# Design review: an antibody Fv against an archaeal YhbY protein

The antibody covered a short strand, the loop that follows it and one face of the adjoining helix on its target, an archaeal RNA-binding protein of the YhbY family. A second target loop lay at the edge of this patch. All structures here were predicted, and every effect on binding was calculated rather than measured.

Target sequence: MVDKTTRKEIITSLGPETPSVIIGRNGLTQAVVDEIASQLKKKGAIKISLHPSIEHRDSFVETLCKSTDAELVDLRGRKAILYRKR

Starting Fv: VH: QVQLQQSGPGLVKPSQTLSLTCGISGDSISISSTTWNWLRQSPSRGLEWLGRTRYNNKWLNDYAVSMKSRITINPDTSRNQFSLQLNSVTPEDTAVYYCARATIPSSLFLDYVIAVWGRGTLVTVSS VL: QSVLTQPPSASGTPGQRVTISCSGSSSNIGREGVNWYQQVPGKPPKLLIYYNNRRPSGVSDRFSGSKSGTSASLAISGLQSEDEADYYCEAWDSSLSGWVFGGGTKLTVL

Here is the predicted structure of the unmutated complex.
Amino acid sequence: MVDKTTRKEIITSLGPETPSVIIGRNGLTQAVVDEIASQLKKKGAIKISLHPSIEHRDSFVETLCKSTDAELVDLRGRKAILYRKR
Amino acid sequence: QVQLQQSGPGLVKPSQTLSLTCGISGDSISISSTTWNWLRQSPSRGLEWLGRTRYNNKWLNDYAVSMKSRITINPDTSRNQFSLQLNSVTPEDTAVYYCARATIPSSLFLDYVIAVWGRGTLVTVSS
Amino acid sequence: QSVLTQPPSASGTPGQRVTISCSGSSSNIGREGVNWYQQVPGKPPKLLIYYNNRRPSGVSDRFSGSKSGTSASLAISGLQSEDEADYYCEAWDSSLSGWVFGGGTKLTVL
């Protein structure tokens, strides 16, 4: 579980950045999940953007986090920050 | 490295079925990071996407709304190929037909983009 | 009528910068990334730009793209004779449930 201090540092670092991953309208295909998991393993935290057609963002991001063994750090609008301890 | 080899007749009579086949070399048709597409190009209508087949735990198809009533795209895993059947053709279906491979183009944009095209097959619909 | 609107022709002289516009709607360019294709006569289209402004490996940095609202633009700097071709924009359309293309722009290098 990410602690308060680490969470705050991640939000401060990635909050103003442009997303490093853009998820398209086809959502969470296995190829997408594998790529996001790989980036999390390398970077620890990433910022993603969600396609407008993804209507249930909380549920979508919950599924993504479970599939990539990640935690949700921040979800605002169509931007999410994910964290996975290295 | 991935190559697409199209085959099929170049002349089809009105009201009949247009049938084309696209062979795939250098990759398996069953790879989930890829979709297998048919498109066509004519002077009057330009480029049109017709539909695709893709594998995601099962075979799924997506067809352009305008073609949905007449089109079938079938994978053939044993031959590593996929086909197009277009029923009830008219002279307006005369076009160069392309098969094409769409993949995820980079680690940034995680969705399909059409990048590899077959050479094209001119199909003329005429009596 | 193509779903996306492009000028039917464009021209320039070697070394100049040329832009090609692509106009769509909220159901396509307004929601989706824009791709661009180059087609030399007698050959299939070749992917030139994906997701508004990204270049595939092997595509010259003389080619660039942009998107604003429901419109997109392809720019070609340092124009060369081999850039003479047809250019097509493309995007997914949510109303038609499929990829849609512009009518194409024939670029002439004078």

Residues are numbered sequentially along each chain, and antibody residues are marked heavy or light.

In the starting model, CDR-H3 ran along the target strand, with heavy Leu108 and Leu110 making backbone hydrogen bonds to target Ile22. Heavy Leu110 also reached the helix, while heavy Asp111 and Tyr112 met the loop around target Asn26. Target Arg25 formed a salt bridge with light Glu32 and rested against light Trp92. Each round changed the best design so far, called the parent sequence, and was judged against it.

## Round 1: Light 54

Changing light arginine 54 to tyrosine improved the modelled interface, and the variant became the parent sequence. Neither side chain at this CDR-L2 position held a steady contact with the target. Elsewhere, heavy Asn56 settled against target Thr29 and gained a hydrogen bond to the backbone of target Gln30. The benefit may have been indirect, though the contacts did not reveal how.

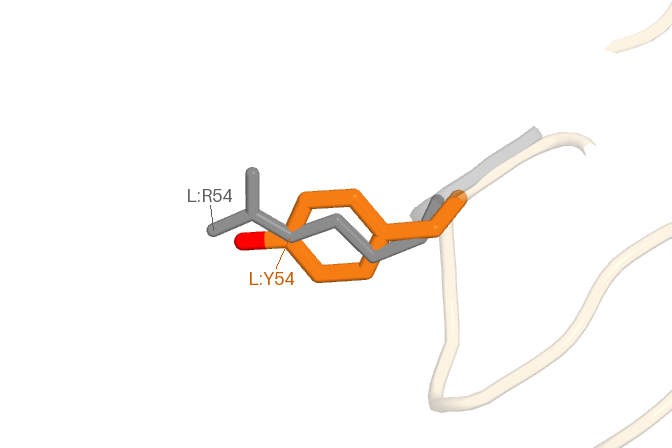
Light arginine 54 to tyrosine, with the old side chain gray and the new one orange; target residues, blue in close-ups, are too distant to appear here. Throughout, dashed lines are the polar contacts of just the one model drawn; a bond that most other predictions lack is treated as absent in the text.

## Round 2: Heavy 32 and 54

With heavy serine 32 changed to alanine and heavy arginine 54 to lysine, the modelled interface deteriorated, so neither was kept. In CDR-H1, alanine gave up the serine's faint contact with target Gln30 and Ala31. In CDR-H2, lysine grazed target Asn26, where arginine had lacked a steady partner. Heavy Arg52 lost its hydrogen bond to target Asn26, and heavy Asn56 lost its recently gained contacts. This suggested a disturbed CDR-H2, although either change could have been responsible.

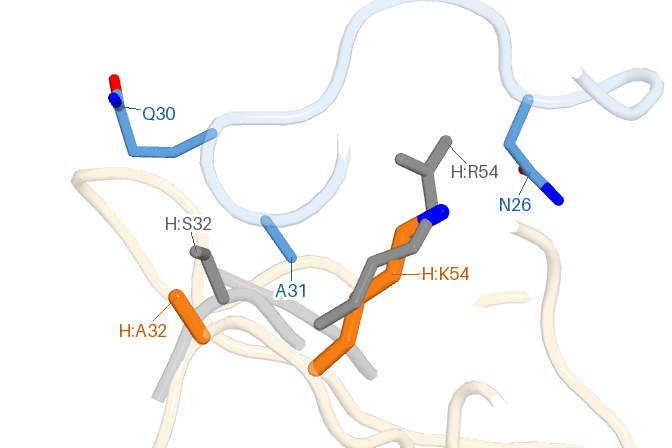
Heavy serine 32 to alanine and arginine 54 to lysine, with target Asn26, Gln30 and Ala31.

## Round 3: Heavy 29 and 109

Heavy isoleucine 29 to valine, together with heavy phenylalanine 109 to tyrosine, improved the modelled interface. Both entered the parent sequence. Heavy position 29, in CDR-H1, had no steady target contact before or after. In CDR-H3, tyrosine lay against target Ile22 as phenylalanine had, preserving an aromatic face on a hydrophobic side chain. These unchanged contacts did not explain the gain.

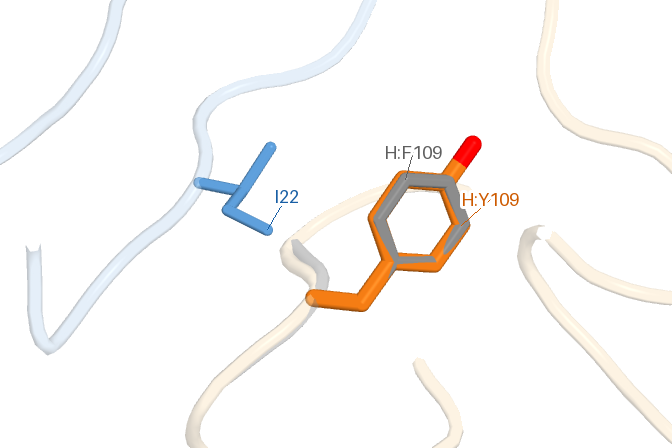
Heavy phenylalanine 109 to tyrosine, beside target Ile22.

## Round 4: Heavy 111

When heavy aspartate 111 was changed to alanine, the modelled interface deteriorated sharply, and the parent sequence stood. This CDR-H3 aspartate had fitted against target Gly24 and Asn26, hydrogen bonding to the backbone of Arg25 and Asn26 and to the Asn26 side chain. The alanine variant could not be placed reliably on the target. A carboxylate can accept hydrogen bonds from a loop's amide groups and a methyl group cannot, so the change probably removed an anchor.

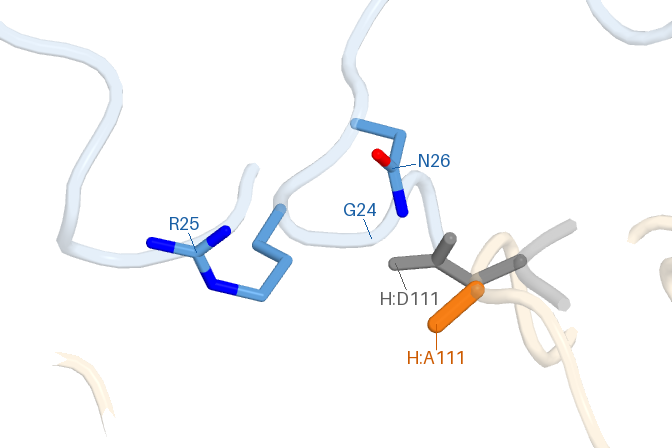
Heavy aspartate 111 to alanine, laid onto the parent pose beside target Gly24, Arg25 and Asn26.

## Round 5: Heavy 109 and 111

Heavy tyrosine 109 to glutamate and heavy aspartate 111 to tyrosine made the modelled interface deteriorate severely, and both were dropped. No dependable binding pose emerged. A charge had replaced the ring lying on target Ile22, and a bulky ring had replaced the compact acid bonded to the target loop. Either could have hurt, and an acid at heavy 109 did not appear to make up for the one removed.

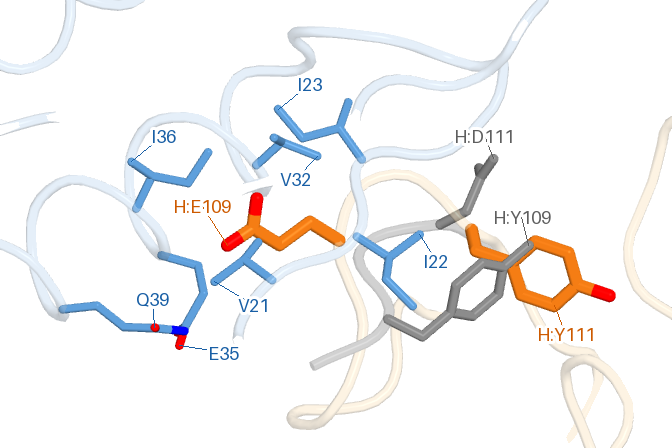
Heavy tyrosine 109 to glutamate and aspartate 111 to tyrosine, overlaid on the parent pose with target residues including Ile22, Val32, Glu35 and Ile36.

## Round 6: Heavy 33 and 111

This round paired heavy serine 33 to leucine with heavy aspartate 111 to threonine, and the modelled interface deteriorated greatly. The CDR-H1 serine had only brushed target Ala31, and the variant's pose was too uncertain to show what leucine did. Threonine can form hydrogen bonds, but it is neutral and branched, and probably could not reproduce the aspartate's hold on the target loop. Its effect was not isolated, and neither change was kept.

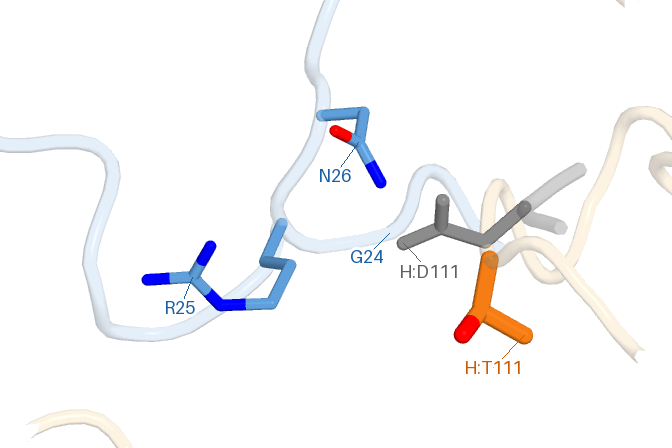
Heavy aspartate 111 to threonine, placed on the parent pose near target Gly24, Arg25 and Asn26.

## Round 7: Heavy 111 and 112

Combining heavy aspartate 111 to threonine with heavy tyrosine 112 to asparagine also caused the modelled interface to deteriorate steeply. The pair was discarded. In the parent, the tyrosine had rested on target Asn26 and Thr29, next to the aspartate's hydrogen bonds. With both replaced, the antibody had no trustworthy placement. Every variant lacking heavy Asp111 shared that result, which pointed to its loss as the common cause.

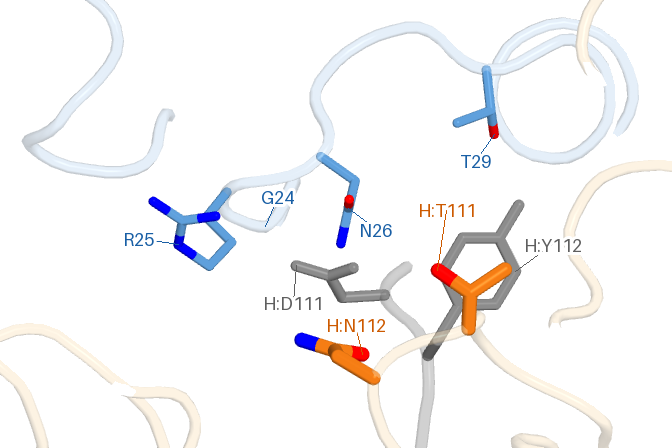
Heavy aspartate 111 to threonine and tyrosine 112 to asparagine, laid onto the parent pose with target Gly24, Arg25, Asn26 and Thr29.

## Round 8: Heavy 56

After heavy asparagine 56 was changed to tyrosine, the modelled interface deteriorated, so asparagine stayed. In this comparison the CDR-H2 asparagine only skimmed target Gln30, and tyrosine made an equally marginal contact with target Leu28. Heavy Ile104 gained packing against target Val32, and heavy Tyr112 gained a hydrogen bond to target Thr29. The larger ring found no firm seat, but the contacts gave no clear reason for the decline.

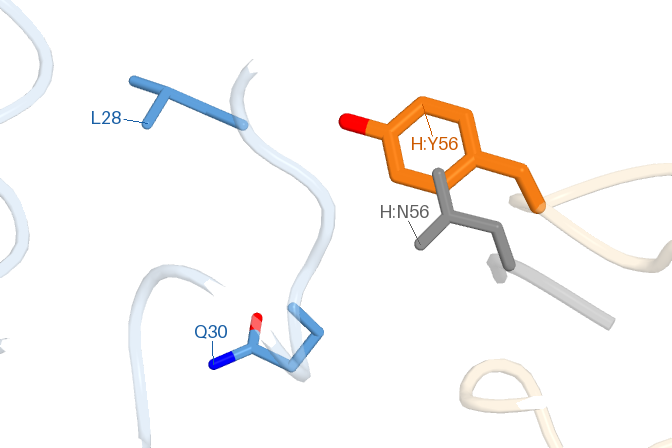
Heavy asparagine 56 to tyrosine, with target Leu28 and Gln30.

## Round 9: Heavy 32 and light 31

Heavy serine 32 to threonine and light arginine 31 to phenylalanine left the modelled interface essentially level, and the parent sequence was retained. Threonine kept the serine's glancing contact with target Gln30 and Ala31. In CDR-L1, a backbone hydrogen bond to target His51 gave way to phenylalanine packing against target Pro52 and Ser53, possibly an even trade. The heavy Ile104 and Tyr112 contacts gained in round 8 appeared again, without a net benefit.

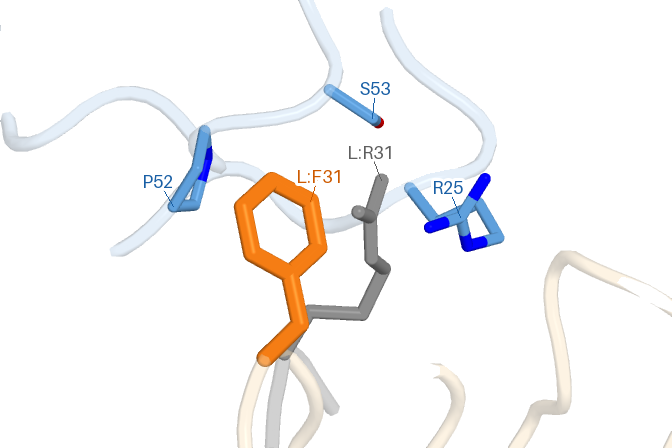
Light arginine 31 to phenylalanine, with target Arg25, Pro52 and Ser53.

## Round 10: Heavy 112

Heavy tyrosine 112 was changed to isoleucine, and the modelled interface deteriorated. Whereas tyrosine had covered target Asn26 and Thr29, isoleucine scarcely reached Asn26. Heavy Ile104 also lost its packing against target Ala31, and heavy Leu110 lost a backbone hydrogen bond to target Gly24. The tyrosine, which was kept, may therefore have helped to seat neighbouring parts of CDR-H3.

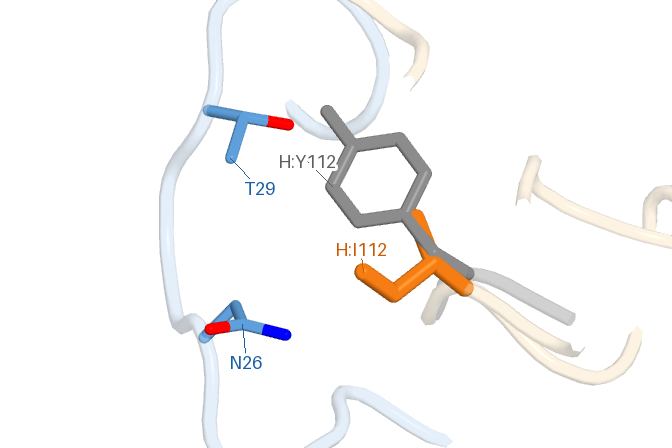
Heavy tyrosine 112 to isoleucine, beside target Asn26 and Thr29.

## Round 11: Heavy 52 and 110

Changing heavy arginine 52 to asparagine and heavy leucine 110 to alanine made the modelled interface deteriorate drastically. The variant had no reliable pose and was set aside. The CDR-H2 arginine had been at the fringe of target Asn26, but the leucine had nestled between strand and helix against target Val21, Val32, Glu35 and Ile36. Alanine is too short to fill that largely hydrophobic site, making it the likelier cause, though it was not tested alone.

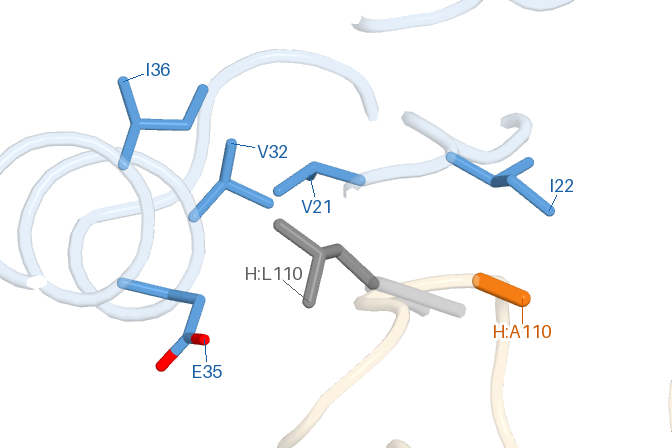
Heavy leucine 110 to alanine, among target Val21, Ile22, Val32, Glu35 and Ile36.

## Round 12: Heavy 108

With the single change of heavy leucine 108 to glycine, the modelled interface deteriorated sharply, leaving the parent sequence in place. The backbone hydrogen bond to target Ile22 survived, but packing against target Ser20 and Ile22 disappeared. Target Arg25 also lost its salt bridge to light Glu32 and lay near the similarly charged heavy Arg52. Lost packing could have contributed, as could glycine's flexibility in a stretch of CDR-H3 that paired with a strand.

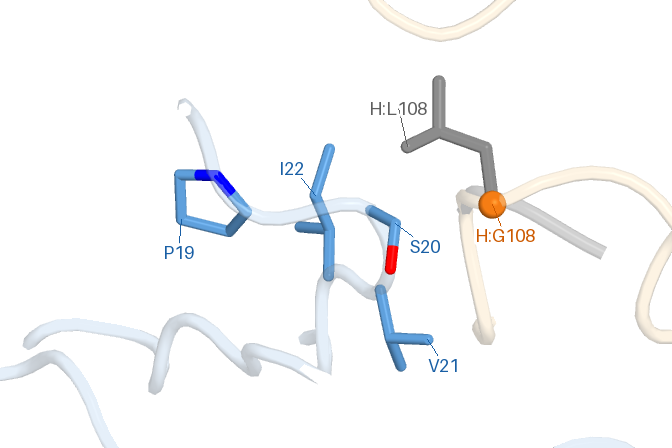
Heavy leucine 108 to glycine, with target Pro19, Ser20, Val21 and Ile22.

## Round 13: Heavy 34 and 108

Heavy threonine 34 to serine and heavy leucine 108 to arginine together improved the modelled interface, giving a new parent sequence. Neither residue at heavy 34, in CDR-H1, contacted the target steadily. Arginine kept the backbone hydrogen bond to target Ile22 without the leucine's packing, and heavy Tyr112 gained a hydrogen bond to target Thr29. Neither change could be credited alone. However, the leucine's packing was dispensable here, which made flexibility the more plausible explanation for round 12.

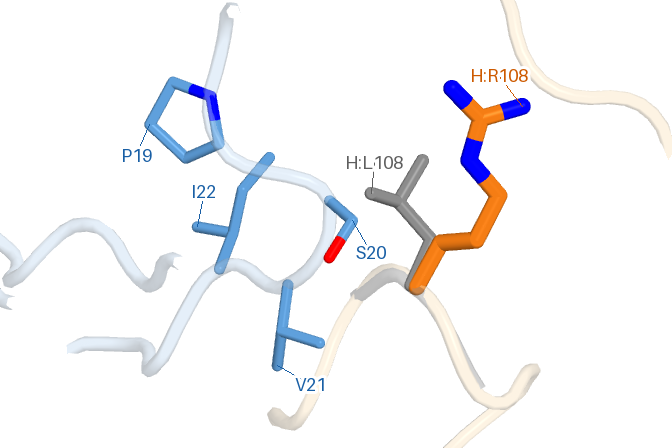
Heavy leucine 108 to arginine, with target Pro19, Ser20, Val21 and Ile22.

## Round 14: Heavy 57 and 108

When heavy asparagine 57 was changed to alanine and heavy arginine 108 to glycine, the modelled interface deteriorated greatly. Neither was carried forward. In CDR-H2, alanine lost a slight contact with target Gln30, and neighbouring heavy Asn56 let go of target Thr29 and Gln30. Glycine still bonded to the backbone of target Ile22, but heavy Ser107 lost its backbone hydrogen bond to target Gln39. A loosened CDR-H3 would fit this pattern, although both loops may have contributed.

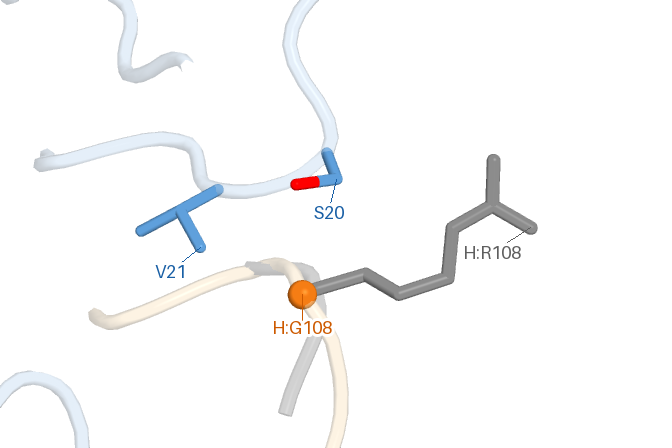
Heavy arginine 108 to glycine, near target Ser20 and Val21.

## Round 15: Heavy 112

Heavy tyrosine 112 to asparagine, this time alone, caused the modelled interface to deteriorate and was not adopted. Packing against target Asn26 and Thr29, and the hydrogen bond to Thr29, dwindled to a passing contact with Asn26. Since a polar replacement and a hydrophobic one had both fallen short, the ring's reach and broad surface seemed to be what mattered.

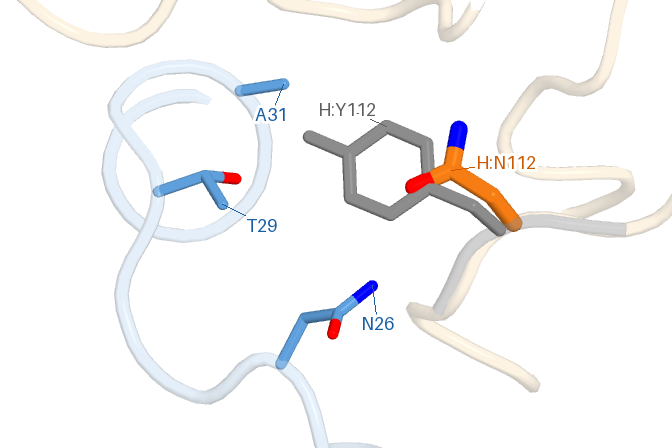
Heavy tyrosine 112 to asparagine, with target Asn26, Thr29 and Ala31.

## Round 16: Heavy 108 and light 54

Heavy arginine 108 to glycine was paired with light tyrosine 54 to lysine, and the modelled interface deteriorated severely. Both changes were rejected. Light 54 grazed target Ile22 with either side chain, and heavy 108 kept its backbone bond to that residue. Heavy Ser107 again lost its bond to target Gln39, while heavy Tyr112 came away from target Thr29. The lysine's share was unknown, but glycine at heavy 108 had accompanied a large decline every time.

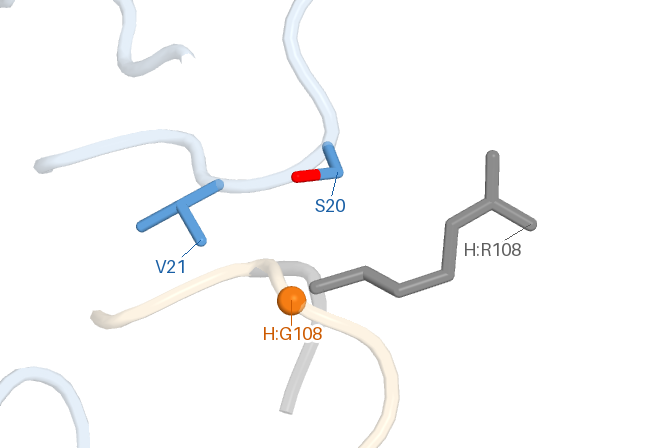
Heavy arginine 108 to glycine, alongside target Ser20 and Val21.

## The resulting design

The best design came from round 13, and its modelled interface was greatly improved over the start. It carried light arginine 54 to tyrosine and, in the heavy chain, isoleucine 29 to valine, threonine 34 to serine, leucine 108 to arginine and phenylalanine 109 to tyrosine.

Final Fv: VH: QVQLQQSGPGLVKPSQTLSLTCGISGDSVSISSSTWNWLRQSPSRGLEWLGRTRYNNKWLNDYAVSMKSRITINPDTSRNQFSLQLNSVTPEDTAVYYCARATIPSSRYLDYVIAVWGRGTLVTVSS VL: QSVLTQPPSASGTPGQRVTISCSGSSSNIGREGVNWYQQVPGKPPKLLIYYNNYRPSGVSDRFSGSKSGTSASLAISGLQSEDEADYYCEAWDSSLSGWVFGGGTKLTVL

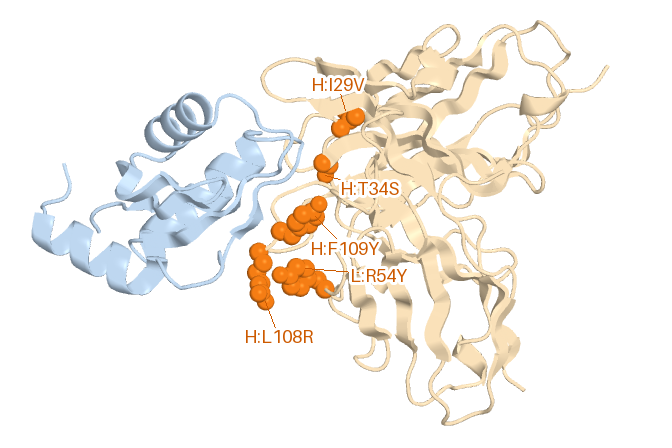
The final complex, with the target pale blue, the antibody pale orange and side chains that differ from the start as orange spheres.

## What this target wants from a binder

The predictions favored a CDR-H3 whose backbone paired with target Ile22 and Gly24, with side chains reaching both helix and loop. The clearest preference was for aspartate at heavy 111, a compact hydrogen-bond acceptor facing target Arg25 and Asn26. A hydrophobic residue of leucine's size at heavy 110 appeared to suit the space between strand and helix, though that evidence came from a paired change.

Around this core, the models favored tyrosine at heavy 112, spanning target Asn26 and Thr29, and retained an aromatic ring at heavy 109 against target Ile22. Heavy 108 accommodated leucine or arginine. At the rim, asparagine was preferred to tyrosine at heavy 56, and tyrosine to arginine at light 54. Light Glu32 and Trp92 flanked target Arg25 but were never varied.

On these predictions, a binder should avoid glycine at heavy 108, replacement of heavy Asp111, smaller side chains at heavy 112 and probably any shortening of heavy Leu110.